Student: How does an antibody grip a surface where acidic side chains and exposed backbone sit right beside aromatic rings? That is the problem posed by this site on a CFEM domain-containing extracellular membrane protein from sordariomyceta.

The target sequence is: MKFIYFGILLAATTAYACGDNAYRCKNPDKSVSEEWDATHKICNNLKEDDCYCSHWAEYYCDPYGDNIQKFKDQCEDQGENWYWNEC

The starting antibody Fv is: VH: QVQLVQSGAEVKKPGSSVKVSCKASGYTFTHYPISWVRQAPGQGLEYLGIINLENGRTNYNEKFKGRVTITADKSTSTAYMELSSLRSEDTAVYYCARWFESESPKVKKSDVWGQGTMVTVSS VL: DVVMTQSPLSLPVTLGQPASISCRSSQSLLRSNGNNSLYWFQQRPGQSPRRLIYKASNLDSGVPDRFSGSGSGTDFTLKISRVEAEDVGVYYCMQGHGGPPTFGQGTKLEIK

In silico complex, binder last:
């Protein structure tokens, strides 16, 4: 569900702030956008929402239940140097 | 191999600004964010903010919002921290750092810090 | 901001003896995922800080196993099982849970 705040310059699709169970795919050999592309694709396939992590200044996936472990596994399935971190 | 090298010490008057540089080498600059932390003499560490180096997004400690600006130059692999409207209590060593952590067992975890830049604010 | 309080502020220790440093936070650092966002740093004389422990109890790469961290919620402890000469320096705890990261005042470890 998307919200637009009148009188505030916010992106209509801007993610909410991450809580304690937000994760992102990481790879030291990839750009931040390539990491996001992997994260966002997995997150969408799991039908989970994005969130913004101010701690790292990056967007994360906010999975629930069994999708937490599925997200982590799918990050690592991208290849040998792929892992994940939390917000 | 991985290094963050900072600019030299500075002496400033109250009301002026300072801009500290942090040059990265040994890794792809835009793949990790850089944080800034300071340490006043005889005191502890204080967080200033962070920059995402690919897209330029920043997050600042609200205590310094309006006075601190963190920027970067991708072509020189250099991050900058500028602090304006300097006061004597801004006298500190300023550090840049590349923090890294993950719960994943696949990776080794370590941080990297610059050598620090002493900024002295006195009349 | 979350206030981090360390004790003792000065810790003289005999070589080969254990050392223990306490850190207390003004708010719980326990996240709903079970992790505590509590970190320990070492700053040797004339050097930049170095992280030793992340998330209360996990050693960073290359940190000797004589260092250990424990605790949860608001009370945390860093232990050195056998102090060596290279352990001289100031130790800081830091929280990464609420608001901006904040640090304790530091504990100066010295060889007596």

Tutor: It has to combine well-placed polar groups with nonpolar packing. Every structure and effect we discuss comes from computer prediction, not measurement. Numbering is sequential along each chain. HC and LC mark the binder's heavy and light chains, and unmarked residues are the target's.

Student: HC S104 hydrogen-bonds to E76 and rests against Y83 and W84. What does S to N at position 104 do?

Tutor: It gives a predicted loss, so the starting design remains our baseline. The variant cannot be placed reliably on the target, which leaves the cause unclear.

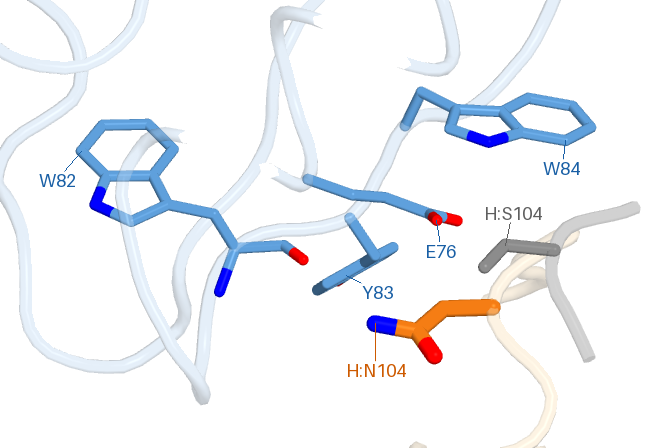
HC S to N at position 104 is overlaid on the earlier pose, with the old side chain gray, the new one orange, and target E76, W82, Y83 and W84 blue. Here and below, any dashes link polar atoms that lie close in one sampled model; the text goes by what most predictions agree on, which may be fewer bonds.

Student: HC H31 bonds to the backbone of P28 and K30 and lies against D29, K30 and S31. What about H to K at position 31?

Tutor: Predicted affinity rises sharply, and this becomes the baseline. Lysine bonds to the backbone of N27 and K30, touches P28 and forms a salt bridge with E35. Its long, positively charged side chain probably suits this cluster of oxygens.

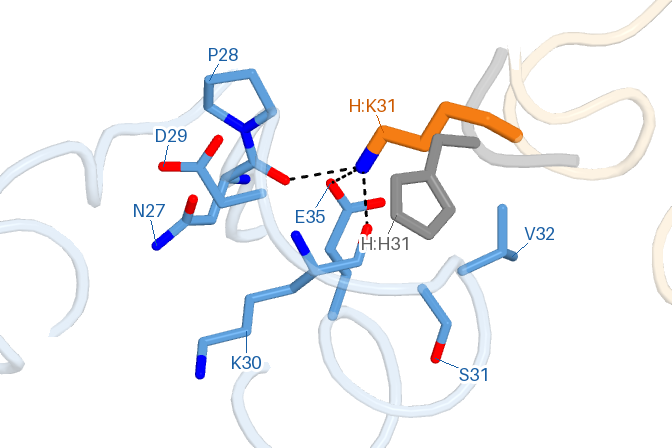
HC H to K at position 31 is shown with target N27 through V32 and E35.

Student: HC E101 leans on W56. How does E to D at position 101 fare?

Tutor: It is predicted to be very harmful and is dropped. No dependable binding geometry emerges, though with the charge unchanged, reach may be what matters.

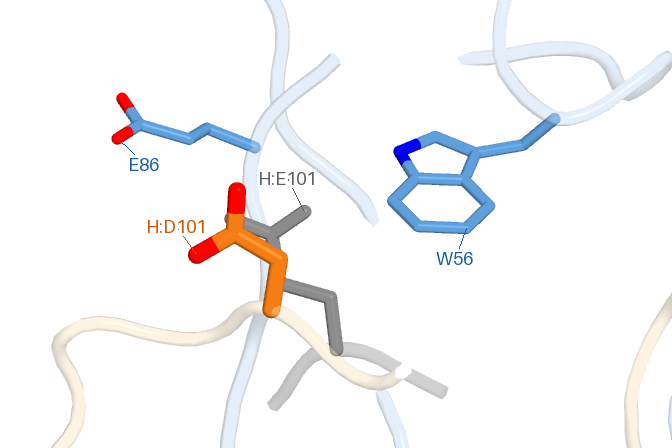
HC E to D at position 101 is shown with target W56 and E86.

Student: The next step pairs two HC replacements, N to G at position 52 and S to D at position 102. The asparagine bonds to E58 and the A57 backbone, while the serine only grazes N85.

Tutor: Together they bring a predicted gain, and both enter the baseline. Glycine hardly meets A57, and aspartate sits near the like-charged E86. The benefit may be indirect: HC E54 gains backbone bonds to V32 and S33, and HC E103 no longer crowds E86. Neither replacement can be credited alone.

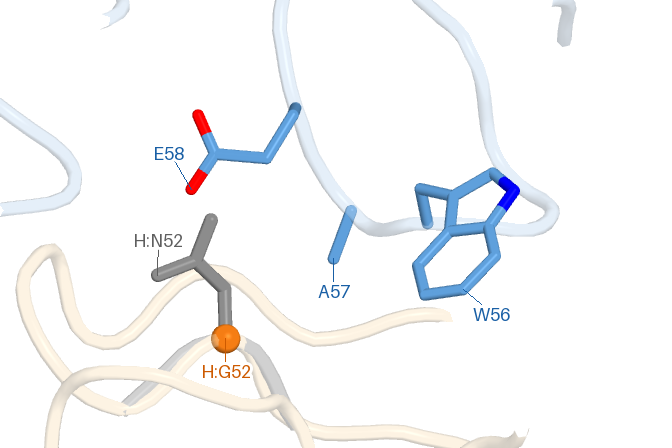
HC N to G at position 52 is shown with target W56, A57 and E58.

Student: HC K31 holds the loop backbone and E35. What follows from K to D at position 31?

Tutor: The variant is expected to be a much weaker binder, so lysine stays. Aspartate merely brushes S31 and V32, and presumably cannot satisfy oxygens that need a hydrogen-bond donor.

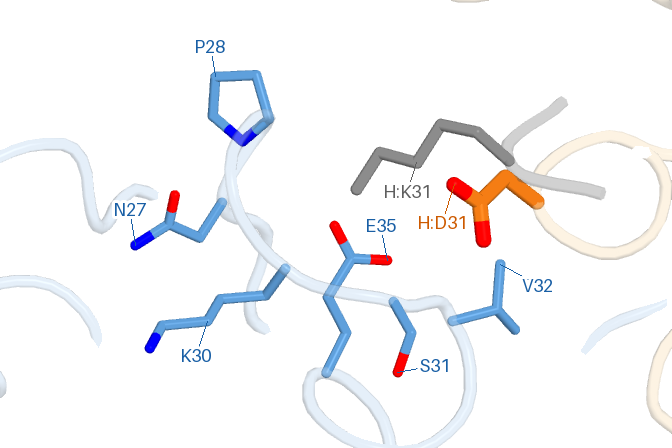
HC K to D at position 31 is shown with target N27, P28, K30, S31, V32 and E35.

Student: LC G96 bonds to H55 through its backbone. And G to I at position 96?

Tutor: Predicted affinity is about level, and glycine is retained. Isoleucine lies against H55, but HC P33 loses W56 and HC W99 loses its bond to H55, so the changes may cancel.

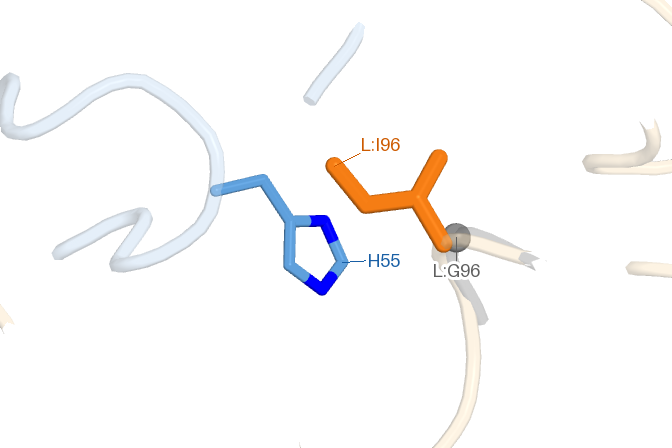
LC G to I at position 96 is shown beside target H55.

Student: Back at HC K31, with its backbone bonds and salt bridge, what about K to I at position 31?

Tutor: That is a large predicted loss, and it is discarded. Isoleucine only skims P28 and V32, suggesting that hydrocarbon cannot stand in for the charged tip.

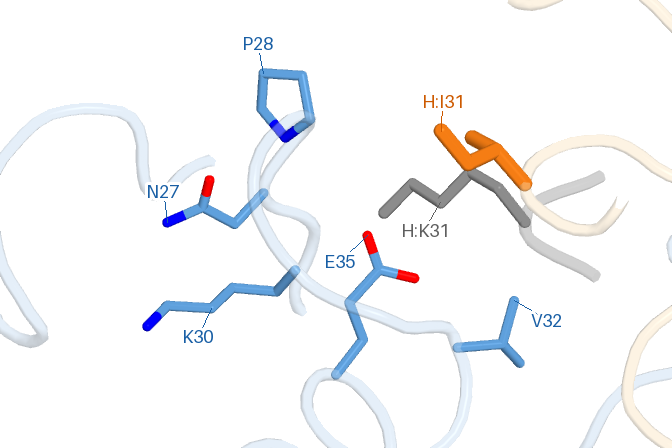
HC K to I at position 31 is shown with target N27, P28, K30, V32 and E35.

Student: LC G99 scarcely reaches H55. What does G to E at position 99 do?

Tutor: It is predicted to be harmless but no help, so the baseline holds. Glutamate bonds to S54, perhaps just offsetting two bonds to H55 lost elsewhere.

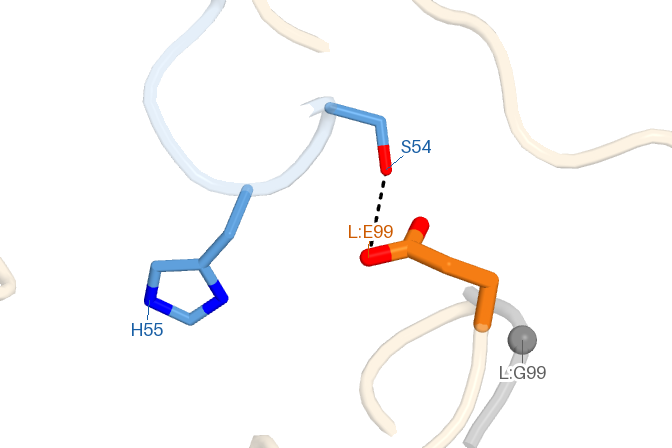
LC G to E at position 99 is shown beside target S54 and H55.

Student: HC E54 sits against V32 and S33, bonding to both backbones and the S33 hydroxyl. How about E to T at position 54?

Tutor: Predicted affinity falls steeply, and glutamate stays. Threonine keeps only the V32 contact, probably being too short to make those hydrogen bonds.

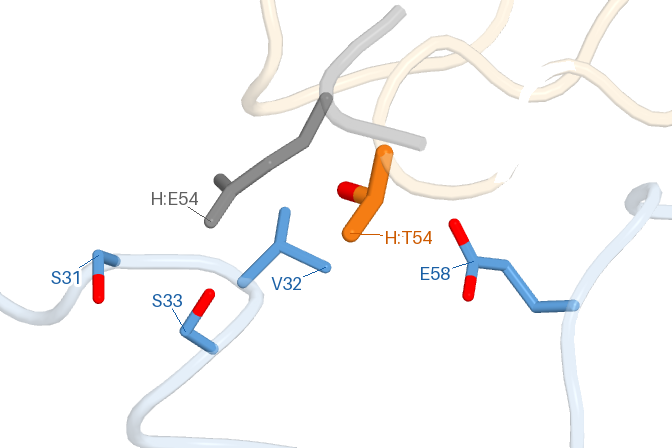
HC E to T at position 54 is shown with target S31, V32, S33 and E58.

Student: HC K31 still engages N27, P28, K30 and E35. What happens with K to S at position 31?

Tutor: The design is predicted to bind far more weakly and is set aside. Serine just grazes V32, so a small polar group apparently cannot replace lysine's reach and charge.

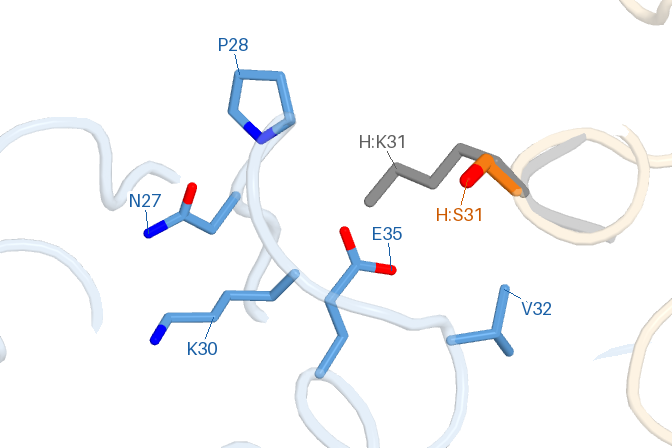
HC K to S at position 31 is shown with target N27, P28, K30, V32 and E35.

Student: HC R57 lies against Y52 and Y59 and pairs with E58. And R to L at position 57?

Tutor: Little changes in predicted affinity, and arginine remains. Leucine keeps both tyrosine contacts without the salt bridge, hinting that packing matters more than charge here, although new contacts nearby may compensate.

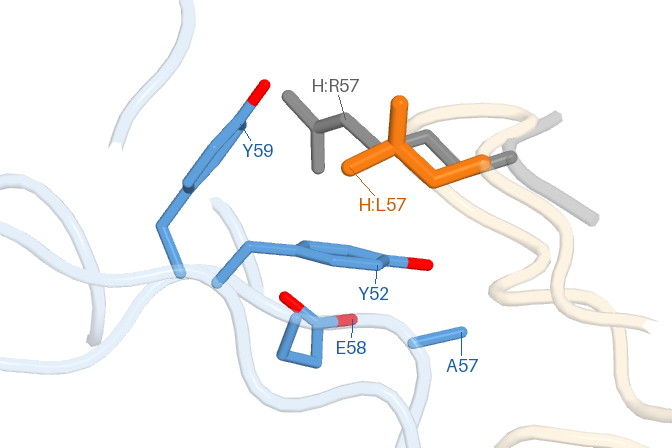
HC R to L at position 57 is shown with target Y52, A57, E58 and Y59.

Student: HC W99 touches W56 and bonds to the H55 backbone. What comes of W to S at position 99?

Tutor: It is predicted to be roughly neutral and is not adopted. Serine still touches W56, and HC E101 gains a salt bridge with K26, which may make up for the missing ring.

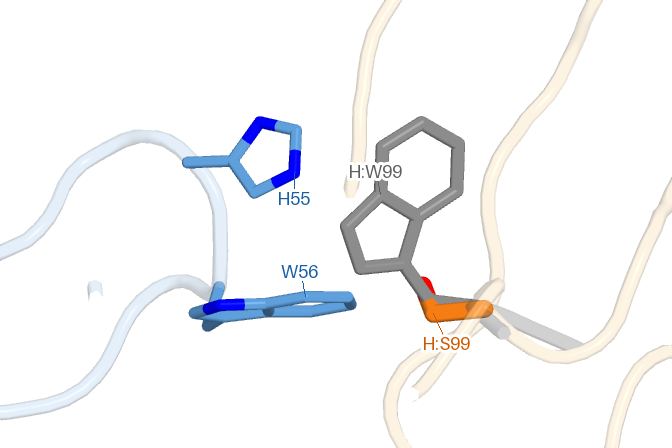
HC W to S at position 99 is shown beside target H55 and W56.

Student: This step combines, in HC, I to E at position 50 and K to R at position 106. The isoleucine contacts W56, and the lysine N81 and Y83.

Tutor: The predicted loss is large, and neither is kept. The complex is too uncertain to read contacts from. Burying a charge against W56 could be costly, but the two effects cannot be separated.

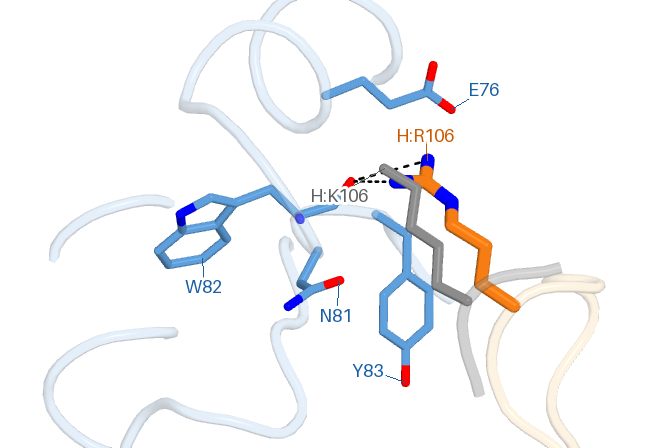
HC K to R at position 106 is shown with target E76, N81, W82 and Y83.

Student: What about HC K to N at position 31 with LC G to I at position 99? The lysine holds the loop and E35, while the glycine hardly meets H55.

Tutor: The pair is predicted to be harmful, so the baseline stands. Asparagine makes only glancing loop contacts, while isoleucine settles against S54 and H55. Given the earlier steps, losing lysine is the likelier cause, though it is not isolated here.

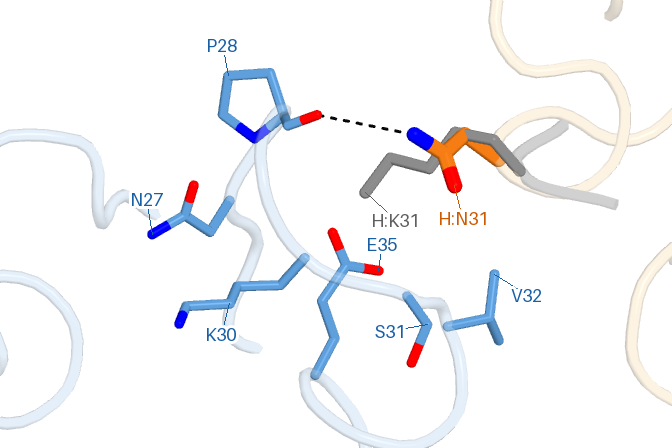
HC K to N at position 31 is shown with target N27, P28, K30, S31, V32 and E35.

Student: HC N59 bonds to Y52 and rests against it and S54. How does N to L at position 59 do?

Tutor: A much weaker binder is expected, and asparagine stays. Leucine keeps the packing but cannot hydrogen-bond. That may be only part of the reason, since the same bond vanishes harmlessly with leucine at HC position 57. Here HC I50 also loses W56.

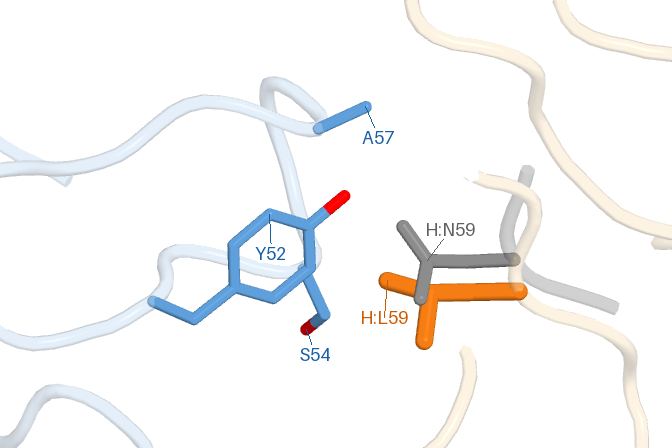
HC N to L at position 59 is shown with target Y52, S54 and A57.

Student: LC G99 still has just its faint contact with H55. What about G to Y at position 99?

Tutor: This design is predicted to bind more tightly and becomes the baseline. Tyrosine lies against S54 and H55, while HC N59 gains a bond to the S54 backbone and the LC G98 backbone gains one to H55. The ring plausibly fills space and steadies its neighbours.

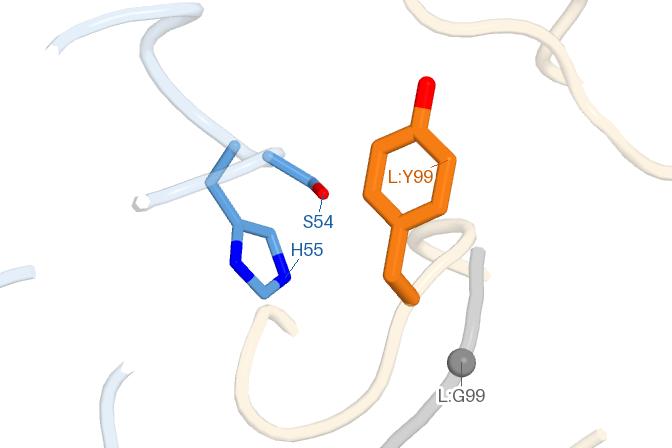
LC G to Y at position 99 is shown beside target S54 and H55.

Student: LC N33 bonds to Y23 and E86. What does N to S at position 33 change?

Tutor: Predicted affinity holds about steady, so asparagine is retained. Serine keeps the E86 bond, and a new bond from LC S32 to D20 may balance losing Y23.

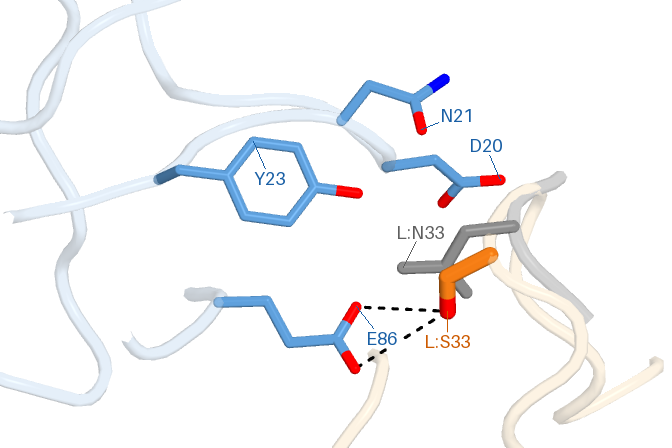
LC N to S at position 33 is shown with target D20, N21, Y23 and E86.

Student: HC N55 bonds to the A57 backbone. And N to Q at position 55?

Tutor: There is no clear predicted gain or loss, and the baseline is unchanged. Glutamine gives up that bond and only brushes S33, so the bond seems dispensable.

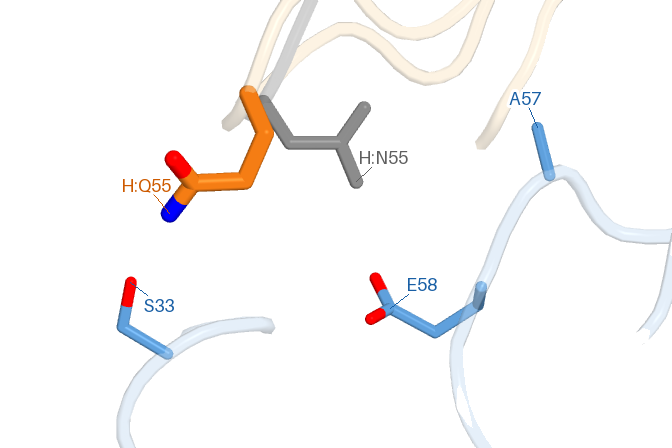
HC N to Q at position 55 is shown with target S33, A57 and E58.

Student: Which design comes out best overall?

Tutor: The one carrying HC K31, HC G52, HC D102 and LC Y99. Its interface is confidently modelled, and it is predicted to bind far more tightly than the start.

Its sequence is: VH: QVQLVQSGAEVKKPGSSVKVSCKASGYTFTKYPISWVRQAPGQGLEYLGIIGLENGRTNYNEKFKGRVTITADKSTSTAYMELSSLRSEDTAVYYCARWFEDESPKVKKSDVWGQGTMVTVSS VL: DVVMTQSPLSLPVTLGQPASISCRSSQSLLRSNGNNSLYWFQQRPGQSPRRLIYKASNLDSGVPDRFSGSGSGTDFTLKISRVEAEDVGVYYCMQGHGYPPTFGQGTKLEIK

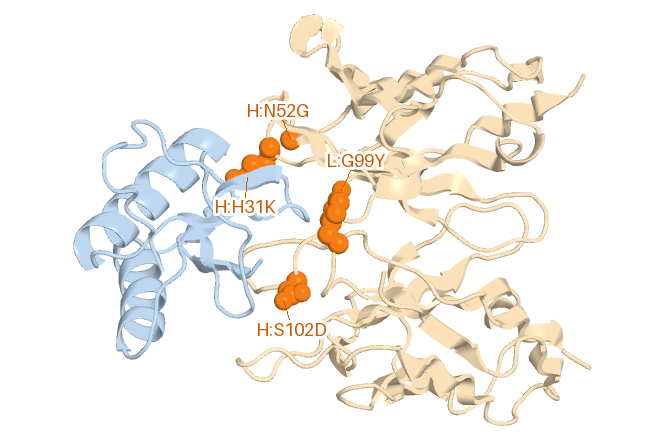
The whole final complex shows the target in pale blue and the binder in pale orange, with side chains that differ from the start as orange spheres.

Student: So what does this target want from a binder?

Tutor: The predictions favor long, charged side chains at three places: HC K31 for E35 and the nearby loop backbone, HC E54 for V32 and S33, and HC E101 beside W56 and K26. They also favor a hydrogen-bonding amide at HC N59 and a ring at LC Y99, against S54 and H55. HC G52 and HC D102 are supported only as a pair. Nonpolar HC I50 covers W56, while LC R31 and LC K55 pair with E86, though none of these is varied alone.

HC positions 55, 57 and 99 and LC positions 33 and 96 each tolerate the one replacement tried. The predictions argue against giving up lysine at HC position 31, shortening either key glutamate, making HC position 59 nonpolar, putting asparagine at HC position 104, or combining HC E50 with HC R106.